# Shaping a minibinder against a family 2 glycosyltransferase

The starting design is an 87-residue minibinder that meets its target, a glycosyltransferase family 2 protein from Acidobacteriota, mainly through one strand and one helix.

Target sequence: MEHSQPRVSVVTPTFLRPAETLDLLGNLAKQTLLPFEVILVDGAPPEEISTEHAVRRVSNDFPFLIHYRRKGGGTAIQRNFGIDLASGDFIALIDDDVRLQENFLQTIIDVFRSGIGENVDYRL

Starting binder sequence: VSDDDEYLYIDVLRRRRDADGRTVYDTGTVEIDLRTGETEVSADDDPEMLALAEEAARRFRDAIVRLMRANPGGRIRRVRIRIRLRR

This is the structural model for those sequences.
């Protein structure tokens, strides 16, 4: 094992909910295993600027990368768009109204590495 | 009430190339009801992926149920974790 911590990409669709989105970022900043990146996919039309401005004002205050992108067409399209941008080992699809326990991501990773991690390198 | 239902989905994805050289992912899926621990697995006619999903279900269910009981303050309606196997 050359790396000690897998990278988690969070993908979050949002639509006209700047407050919910910022609250989620704060919740994610409390994780014991921090996301590597958070990809916010805003489905709002371009004239609705409140979420973009709210995110850009605080994006440098967080301990992870924040990528804001616009993509309309519905939640499934937003999720797929974010998945294609994700560079992490794990992709967490989390809606903007989700609030995770502080050790949620760590628990997921620990379970995977304790047994399923042995299977990650298996030859099929 | 159904609005309070909480689910965790774990998708395990195995990468391969098909006969046309296209990348495809074989998928095993675990669905865990976070309130009850009830767990379902699926994989498309693939015994190897089904076995992997069953192993994942056993490991994730116990740990996640323990997490949720120890820390009841979260709000998880639906979370999906996609794990891309590297090989």
């Amino acid at each position: 094992m050359e790396h000690s911590q897998p990278r988690v990409s969070v993908v979050t669709p949002t639509f006209l909910r700047p407050a919910e989105t910022l609250d989620l970022l704060g919740n994610l900043a409390k994780q014991t295993l921090l996301p590597f990146e958070v990809i916010l996919v805003d489905g709002a039309p371009p004239e609705e600027i409140s979420t973009e401005h709210a995110v850009r004002r605080v994006s440098n205050d967080f301990p992870f990368l924040i990528h804001y992108r616009r993509k309309g067409g519905g939640t499934a399209i937003q999720r797929n768009f974010g998945i294609d941008l994700a560079s992490g080992d794990f992709i967490a699809l989390i809606d903007d109204d989700v609030r995770l326990q502080e050790n949620f991501l760590q628990t997921i990773i620990d379970v995977f590495r304790s047994g399923i991690g042995e299977n990650v390198d298996y030859r099929l | 009430v159904s609005d309070d239902d909480e689910y965790l989905y774990i998708d395990v994805l195995r990468r391969r190339r098909d006969a046309d050289g296209r990348t495809v992912y074989d998928t095993g899926t675990v669905e865990i009801d976070l309130r009850t621990g009830e767990t379902e697995v699926s994989a498309d006619d693939d015994p190897e992926m089904l076995a992997l999903a069953e192993e994942a279900a056993r490991r994730f269910r116990d740990a996640i149920v323990r997490l949720m009981r120890a820390n009841p303050g979260g709000r998880i309606r639906r979370v999906r974790i996609r794990i891309r196997l590297r090989r």

The binder's fourth strand pairs with the target strand carrying I91 and L93, while its first helix lies against a hydrophobic target surface formed by F104, I108, V111 and I116. A binder loop between them reaches target D97 through Q101.

All structures and outcomes here come from computation, not from measurements of binding. Each variant makes replacements in the working design, the best binder so far, and is compared with it.

## 1. What does R84Y do on the fourth strand?

Prediction: Predicted affinity increases. The arginine's hydrogen bond to the backbone of target G88 gives way to tyrosine packing on target I91, and binder R82 gains contact with target I83. An aromatic ring plausibly suits this nonpolar patch. This variant becomes the working design.

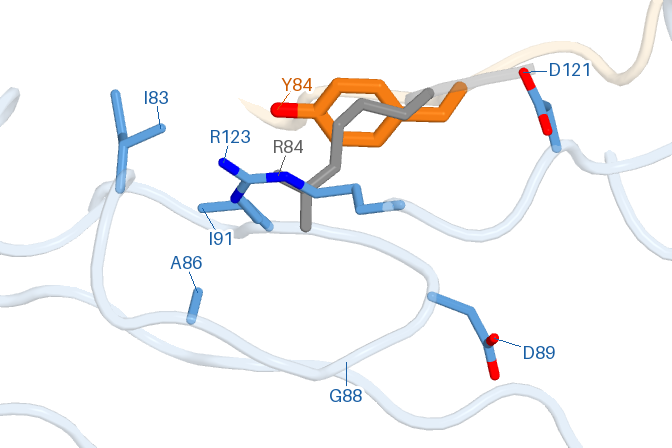
R84Y near target G88 and I91, with the old side chain gray, the new one orange and target residues blue. These views use one predicted model apiece and draw its polar contacts as dashes; the discussion ignores those that don't recur across predictions.

## 2. What about L85K, one position along?

Prediction: Predicted affinity decreases sharply. The leucine only grazes target I116, V120 and D121, while lysine packs on V120. These contacts hardly explain the loss, though a charge may be costly among hydrophobic neighbors. Leucine stays.

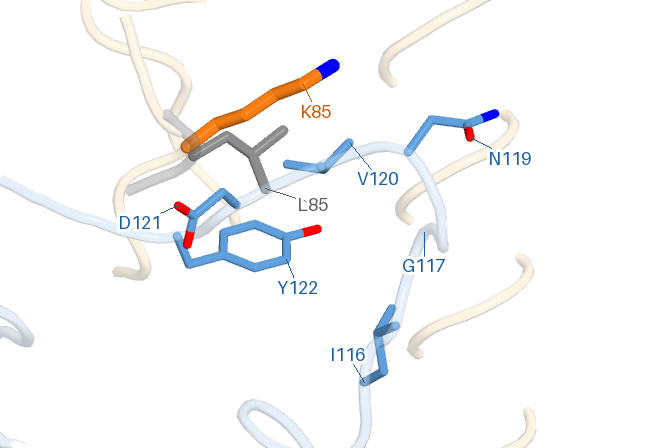
L85K beside target I116, V120 and D121.

## 3. How do the strand replacements V79L, Y84R and L85R fare?

Prediction: There is a large decrease in predicted affinity, and no reliable binding arrangement emerges. In the working design, V79 rests on target V98 and F104, and Y84 on target I91. The variant again charges position 85, but the three effects cannot be separated.

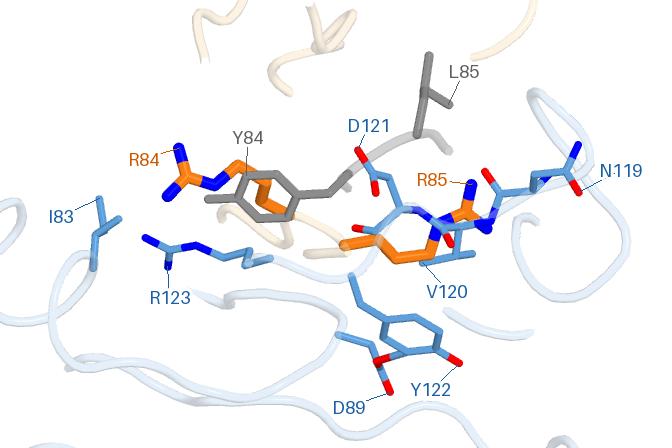
Y84R and L85R, laid onto the earlier pose, near target D89, V120 and D121.

## 4. What follows from I10T, R15N and R86V?

Prediction: Predicted affinity decreases steeply, leaving the binder's placement uncertain. On the first strand, I10 normally touches target F112 and R15 has no steady partner; in the tail, R86 meets target D121. Polar threonine may weaken the hydrophobic contact, although no replacement is isolated.

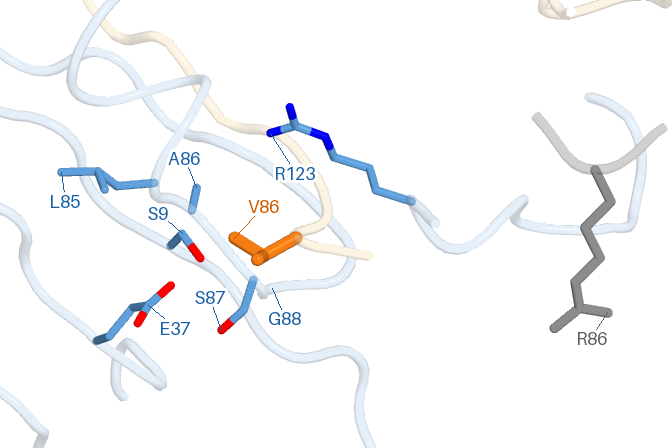
R86V, laid onto the earlier pose, near target E37, G88 and R123.

## 5. What happens with I83V and L85R on the fourth strand?

Prediction: The result is a large decrease in predicted affinity. The binder shifts, with the smaller valine still reaching target F90 and F112 and arginine merely brushing target V120. A positive charge at 85 is again suspect, but valine may contribute.

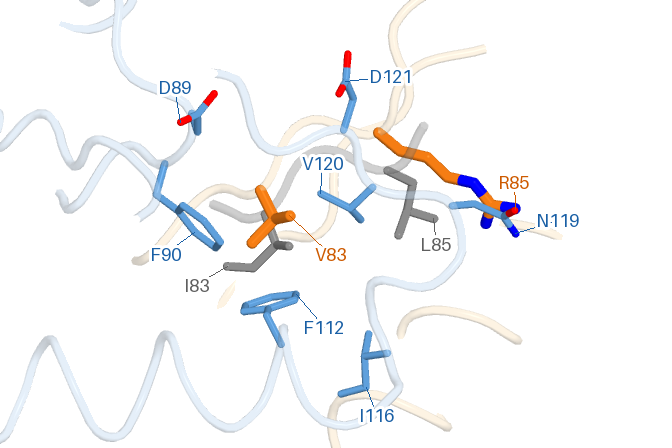
I83V and L85R with target F90, F112 and V120.

## 6. How do the loop replacements G74D and R86H compare?

Prediction: Predicted affinity decreases. Where glycine skims target R99, aspartate packs on target Q101 and hydrogen-bonds to its backbone. Histidine loses the arginine's contact with target D121 and only grazes V120. That loss, or reduced loop flexibility without glycine, may outweigh the new bond.

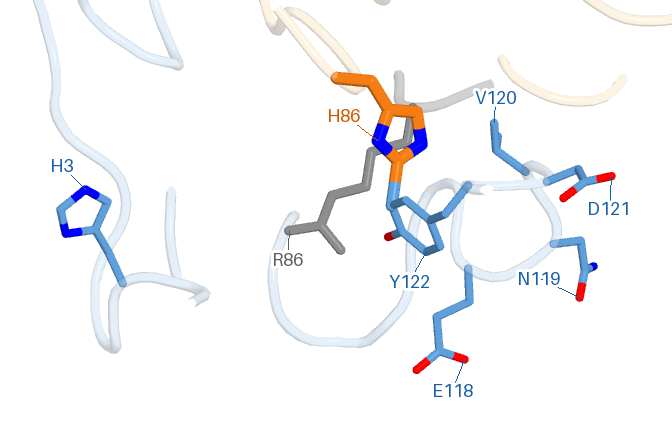
R86H near target V120 and D121.

## 7. What is the effect of L8H with R86L?

Prediction: A steep decrease in predicted affinity comes without a dependable pose. L8, on the first strand, ordinarily lies against target F104 and I108, which probably suit leucine better than polar histidine. Removing the arginine beside target D121 could also matter.

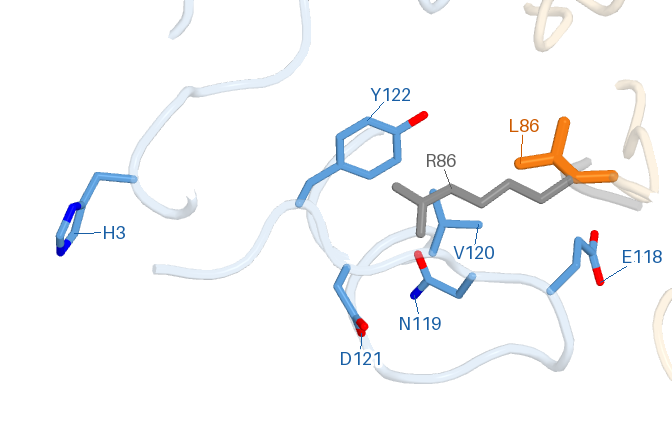
R86L near target E118, V120 and D121.

## 8. What do A63P and I64F in the helix do, alongside R77K in the loop?

Prediction: Together they increase predicted affinity. I64 has no steady contact in the working design, whereas phenylalanine reaches target F104, T107 and I108. Proline packs on target V111, which alanine only brushes, and lysine preserves the salt bridge to target D97.

Fuller coverage of the target helix plausibly offsets two lost contacts, binder F60 with target F112 and binder V79 with target V98. No replacement earns credit alone, and all three enter the working design.

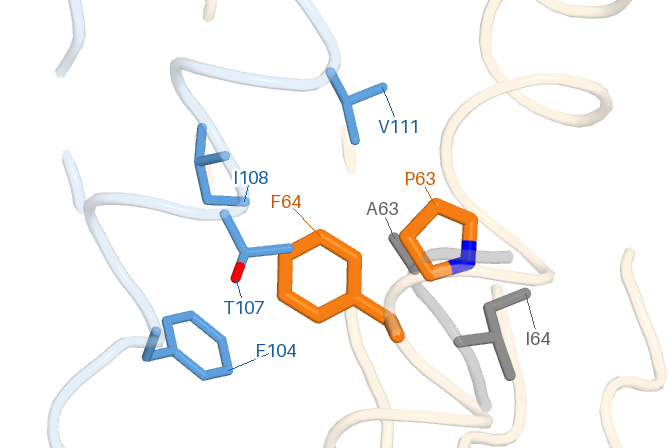
I64F and A63P against target F104, T107, I108 and V111.

## 9. How does F60Y fare with R86V?

Prediction: Predicted affinity decreases greatly, and the complex cannot be modelled with confidence. Helix residue F60 normally sits against target I108, V111 and I116, while R86 now only skims target E2. The hydrophobic site seems the likelier source, but this pair cannot establish that.

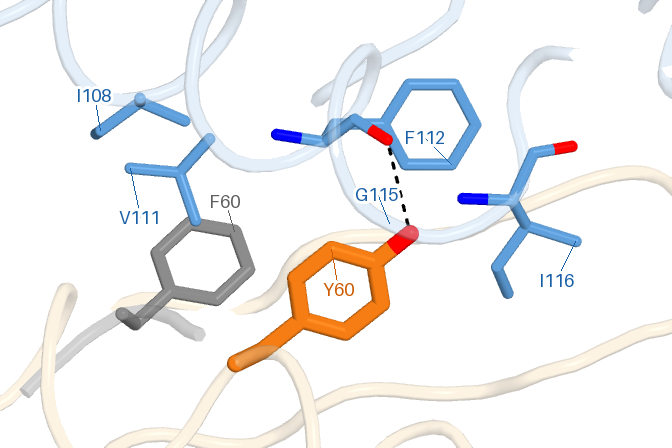
F60Y among target I108, V111 and I116.

## 10. What does F60Y do alone?

Prediction: Predicted affinity again decreases sharply, with no trustworthy pose. The added hydroxyl is thus sufficient, probably because the nonpolar side chains of target I108, V111 and I116 offer it little room and no hydrogen-bond partner. Phenylalanine stays.

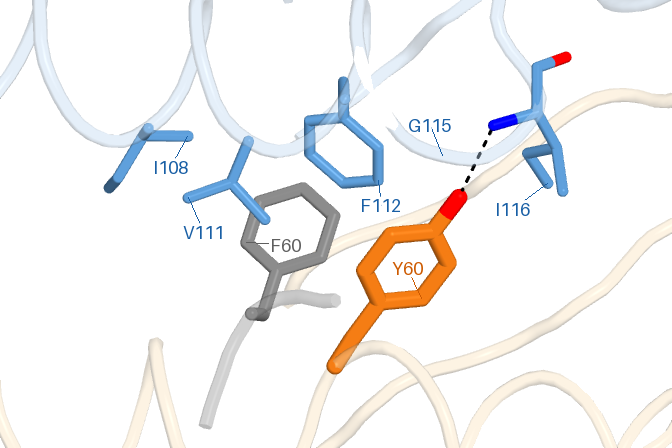
F60Y with target I108, V111, F112 and I116.

## 11. What comes of L67T in the helix and I81H in the fourth strand?

Prediction: The decrease in predicted affinity is large, and the binding arrangement is unresolved. L67 normally spans target Q101, N103, F104 and T107, while I81 contacts target A92 and I108. Both replacements add polarity where hydrophobic packing probably matters, so either could be responsible.

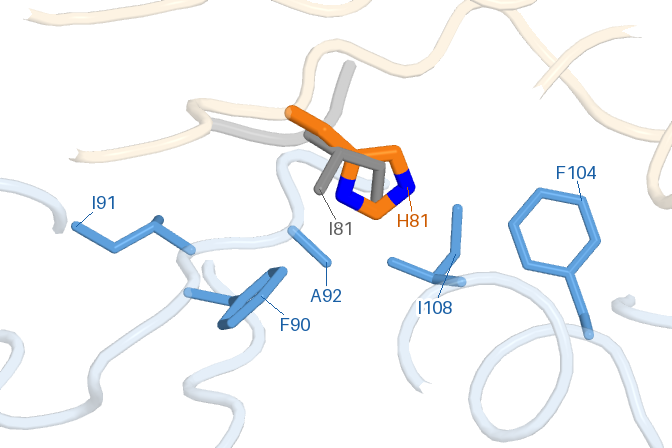
I81H, laid onto the earlier pose, near target A92, F104 and I108.

## 12. How do F60Y, R75N and R82K act together?

Prediction: Predicted affinity decreases heavily, without a reliable pose. In the working design, loop residue R75 hydrogen-bonds to the backbone of target D97 and R99, and strand residue R82 pairs with target I91. F60Y already causes such a loss alone, so little can be learned about the other two.

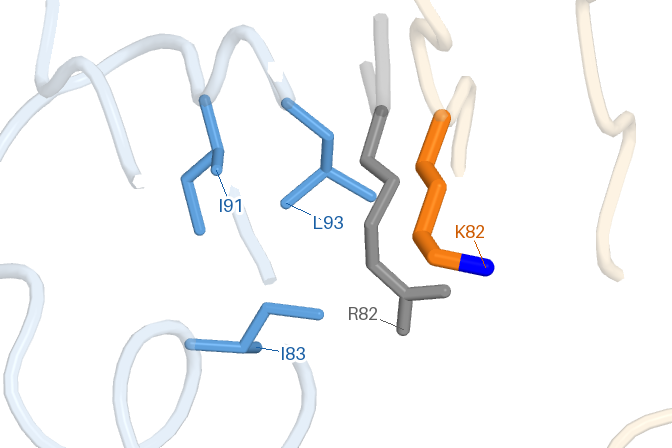
R82K beside target I83, I91 and L93.

## 13. What does V79L do by itself?

Prediction: It produces a large decrease in predicted affinity. Valine packs on target F104, but leucine meets target A92 instead, and the binder shifts. Binder F64 loses target F104 and T107, and binder F60 loses target I108, although other contacts form. The longer side chain seems to disturb how strand and helix fit the target together.

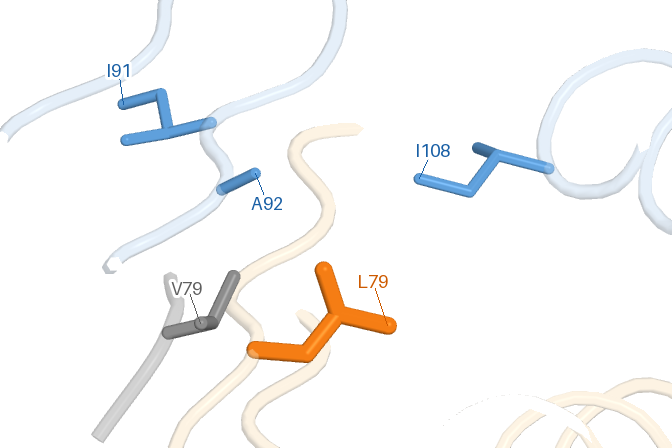
V79L near target I91, A92 and I108, with the old binder laid onto the new pose.

## 14. What about I81F on the same strand?

Prediction: Predicted affinity is essentially unchanged. Phenylalanine keeps the contacts with target A92 and I108 and adds F104 and L105, while binder R59 gains a hydrogen bond to the backbone of target G115. The site apparently accepts a larger hydrophobic group without rewarding it. The working design keeps isoleucine.

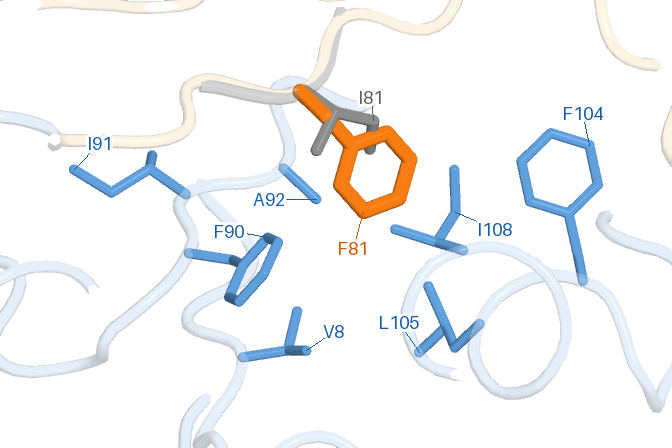
I81F among target A92, F104, L105 and I108.

## 15. What results from L67E, R75M and I76V?

Prediction: Predicted affinity decreases sharply, and no convincing pose remains. Glutamate introduces charge where leucine covers target F104. In the loop, methionine lacks the arginine's polar tip near target D97, and valine shortens a side chain touching target L100, Q101 and F104. Any of these could contribute.

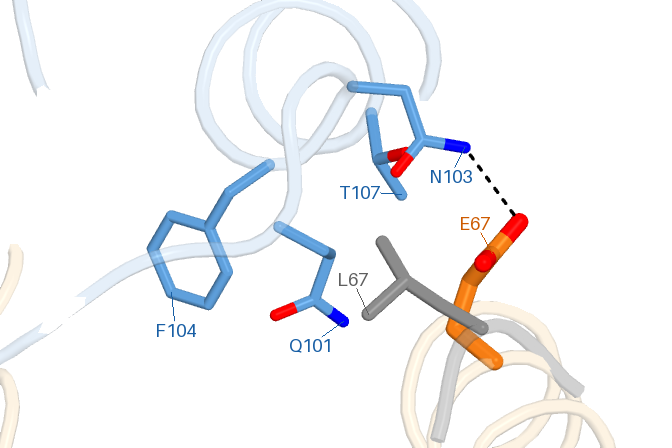
L67E near target Q101, N103, F104 and T107.

## 16. How does the binder respond to P63V, L67Q and N71E?

Prediction: Predicted affinity shows a large decrease. The pose shifts, and valine only grazes target V111, where proline packs. Glutamine hydrogen-bonds to target T107 but loses the leucine's contacts with target Q101, N103 and F104. In the loop, glutamate loses the hydrogen bond to target Q101. One new bond apparently cannot repay these combined losses.

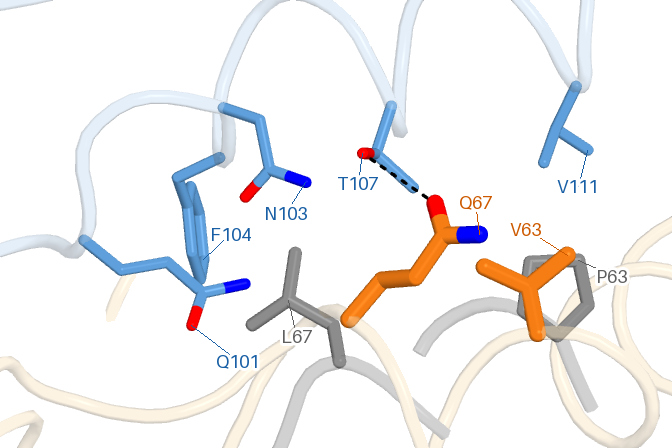
L67Q and P63V facing target Q101, F104, T107 and V111.

## 17. What happens with K77R and Y84P?

Prediction: Predicted affinity increases. The restored loop arginine keeps the salt bridge to target D97 and also reaches target V98. Proline gives up the tyrosine's packing on target I91, only brushing target D89, R123 and L124.

Elsewhere, binder V79 and R82 gain contacts with target V98 and L93, respectively, and binder R86 forms a backbone hydrogen bond with target R123. Proline may help orient the tail, but its effect is not isolated. Both replacements join the working design.

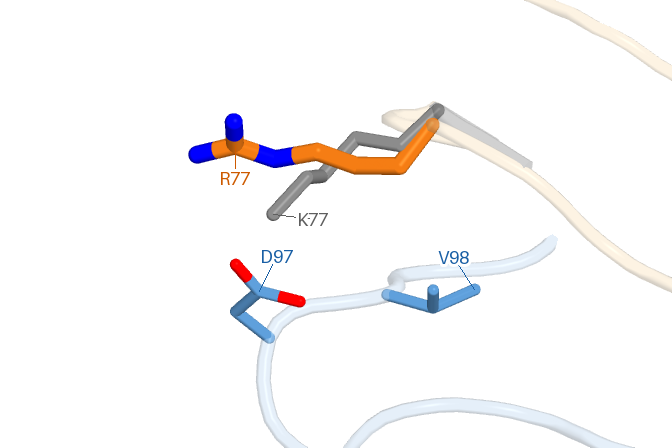
K77R beside target D97 and V98.

## 18. What do N71P and I83R do?

Prediction: Predicted affinity decreases greatly. Proline loses the loop's hold on target Q101. On the strand, arginine keeps contact with target F90 but trades F112 for I116 and a salt bridge to D121. The binder shifts, and its L8 and F60 both leave target I108. New contacts with target Y122 through L124 apparently do not compensate.

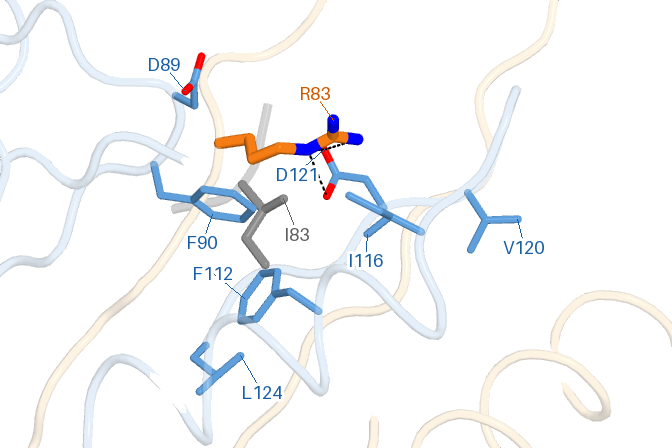
I83R near target F90, F112, I116 and D121.

## What does this target want from a binder?

The best design is variant 17, whose predicted affinity is far above the start's and whose interface is modelled with confidence. Its net replacements are A63P, I64F and R84P.

Final binder sequence: VSDDDEYLYIDVLRRRRDADGRTVYDTGTVEIDLRTGETEVSADDDPEMLALAEEAARRFRDPFVRLMRANPGGRIRRVRIRIPLRR

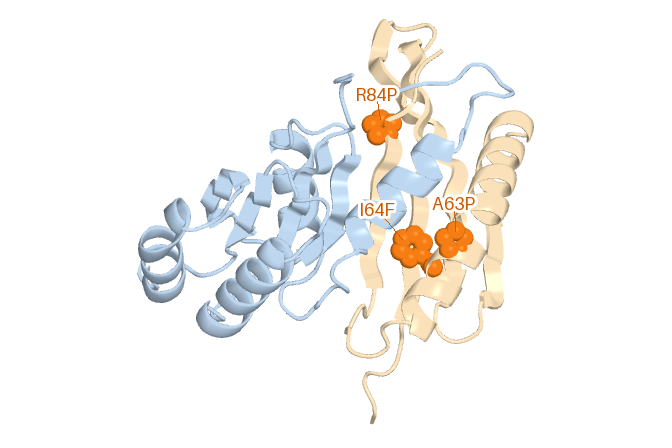
The final complex, with the target pale blue, the binder pale orange and side chains differing from the start as orange spheres.

The predictions favor hydrophobic cover for target F104, I108, V111 and F112, supplied by binder L8, F60, P63, F64, L67, I76, V79, I81, I83 and L85. Single replacements give the firmest evidence: phenylalanine is preferred to tyrosine at 60, valine to leucine at 79, and leucine to lysine at 85. Position 81 accepts isoleucine or phenylalanine.

Around this core, the favored design pairs the backbone of binder R80 and R82 with target L93 and I91, holds target Q101 through binder N71, and offers target D97 a positive side chain at 77. Tyrosine improves on arginine at 84, while the support for proline there, and for P63 and F64, comes only from combined replacements.

The predictions discourage polar or charged groups in the hydrophobic core, even when they bring a new hydrogen bond or salt bridge, although most such evidence comes from variants with several changes.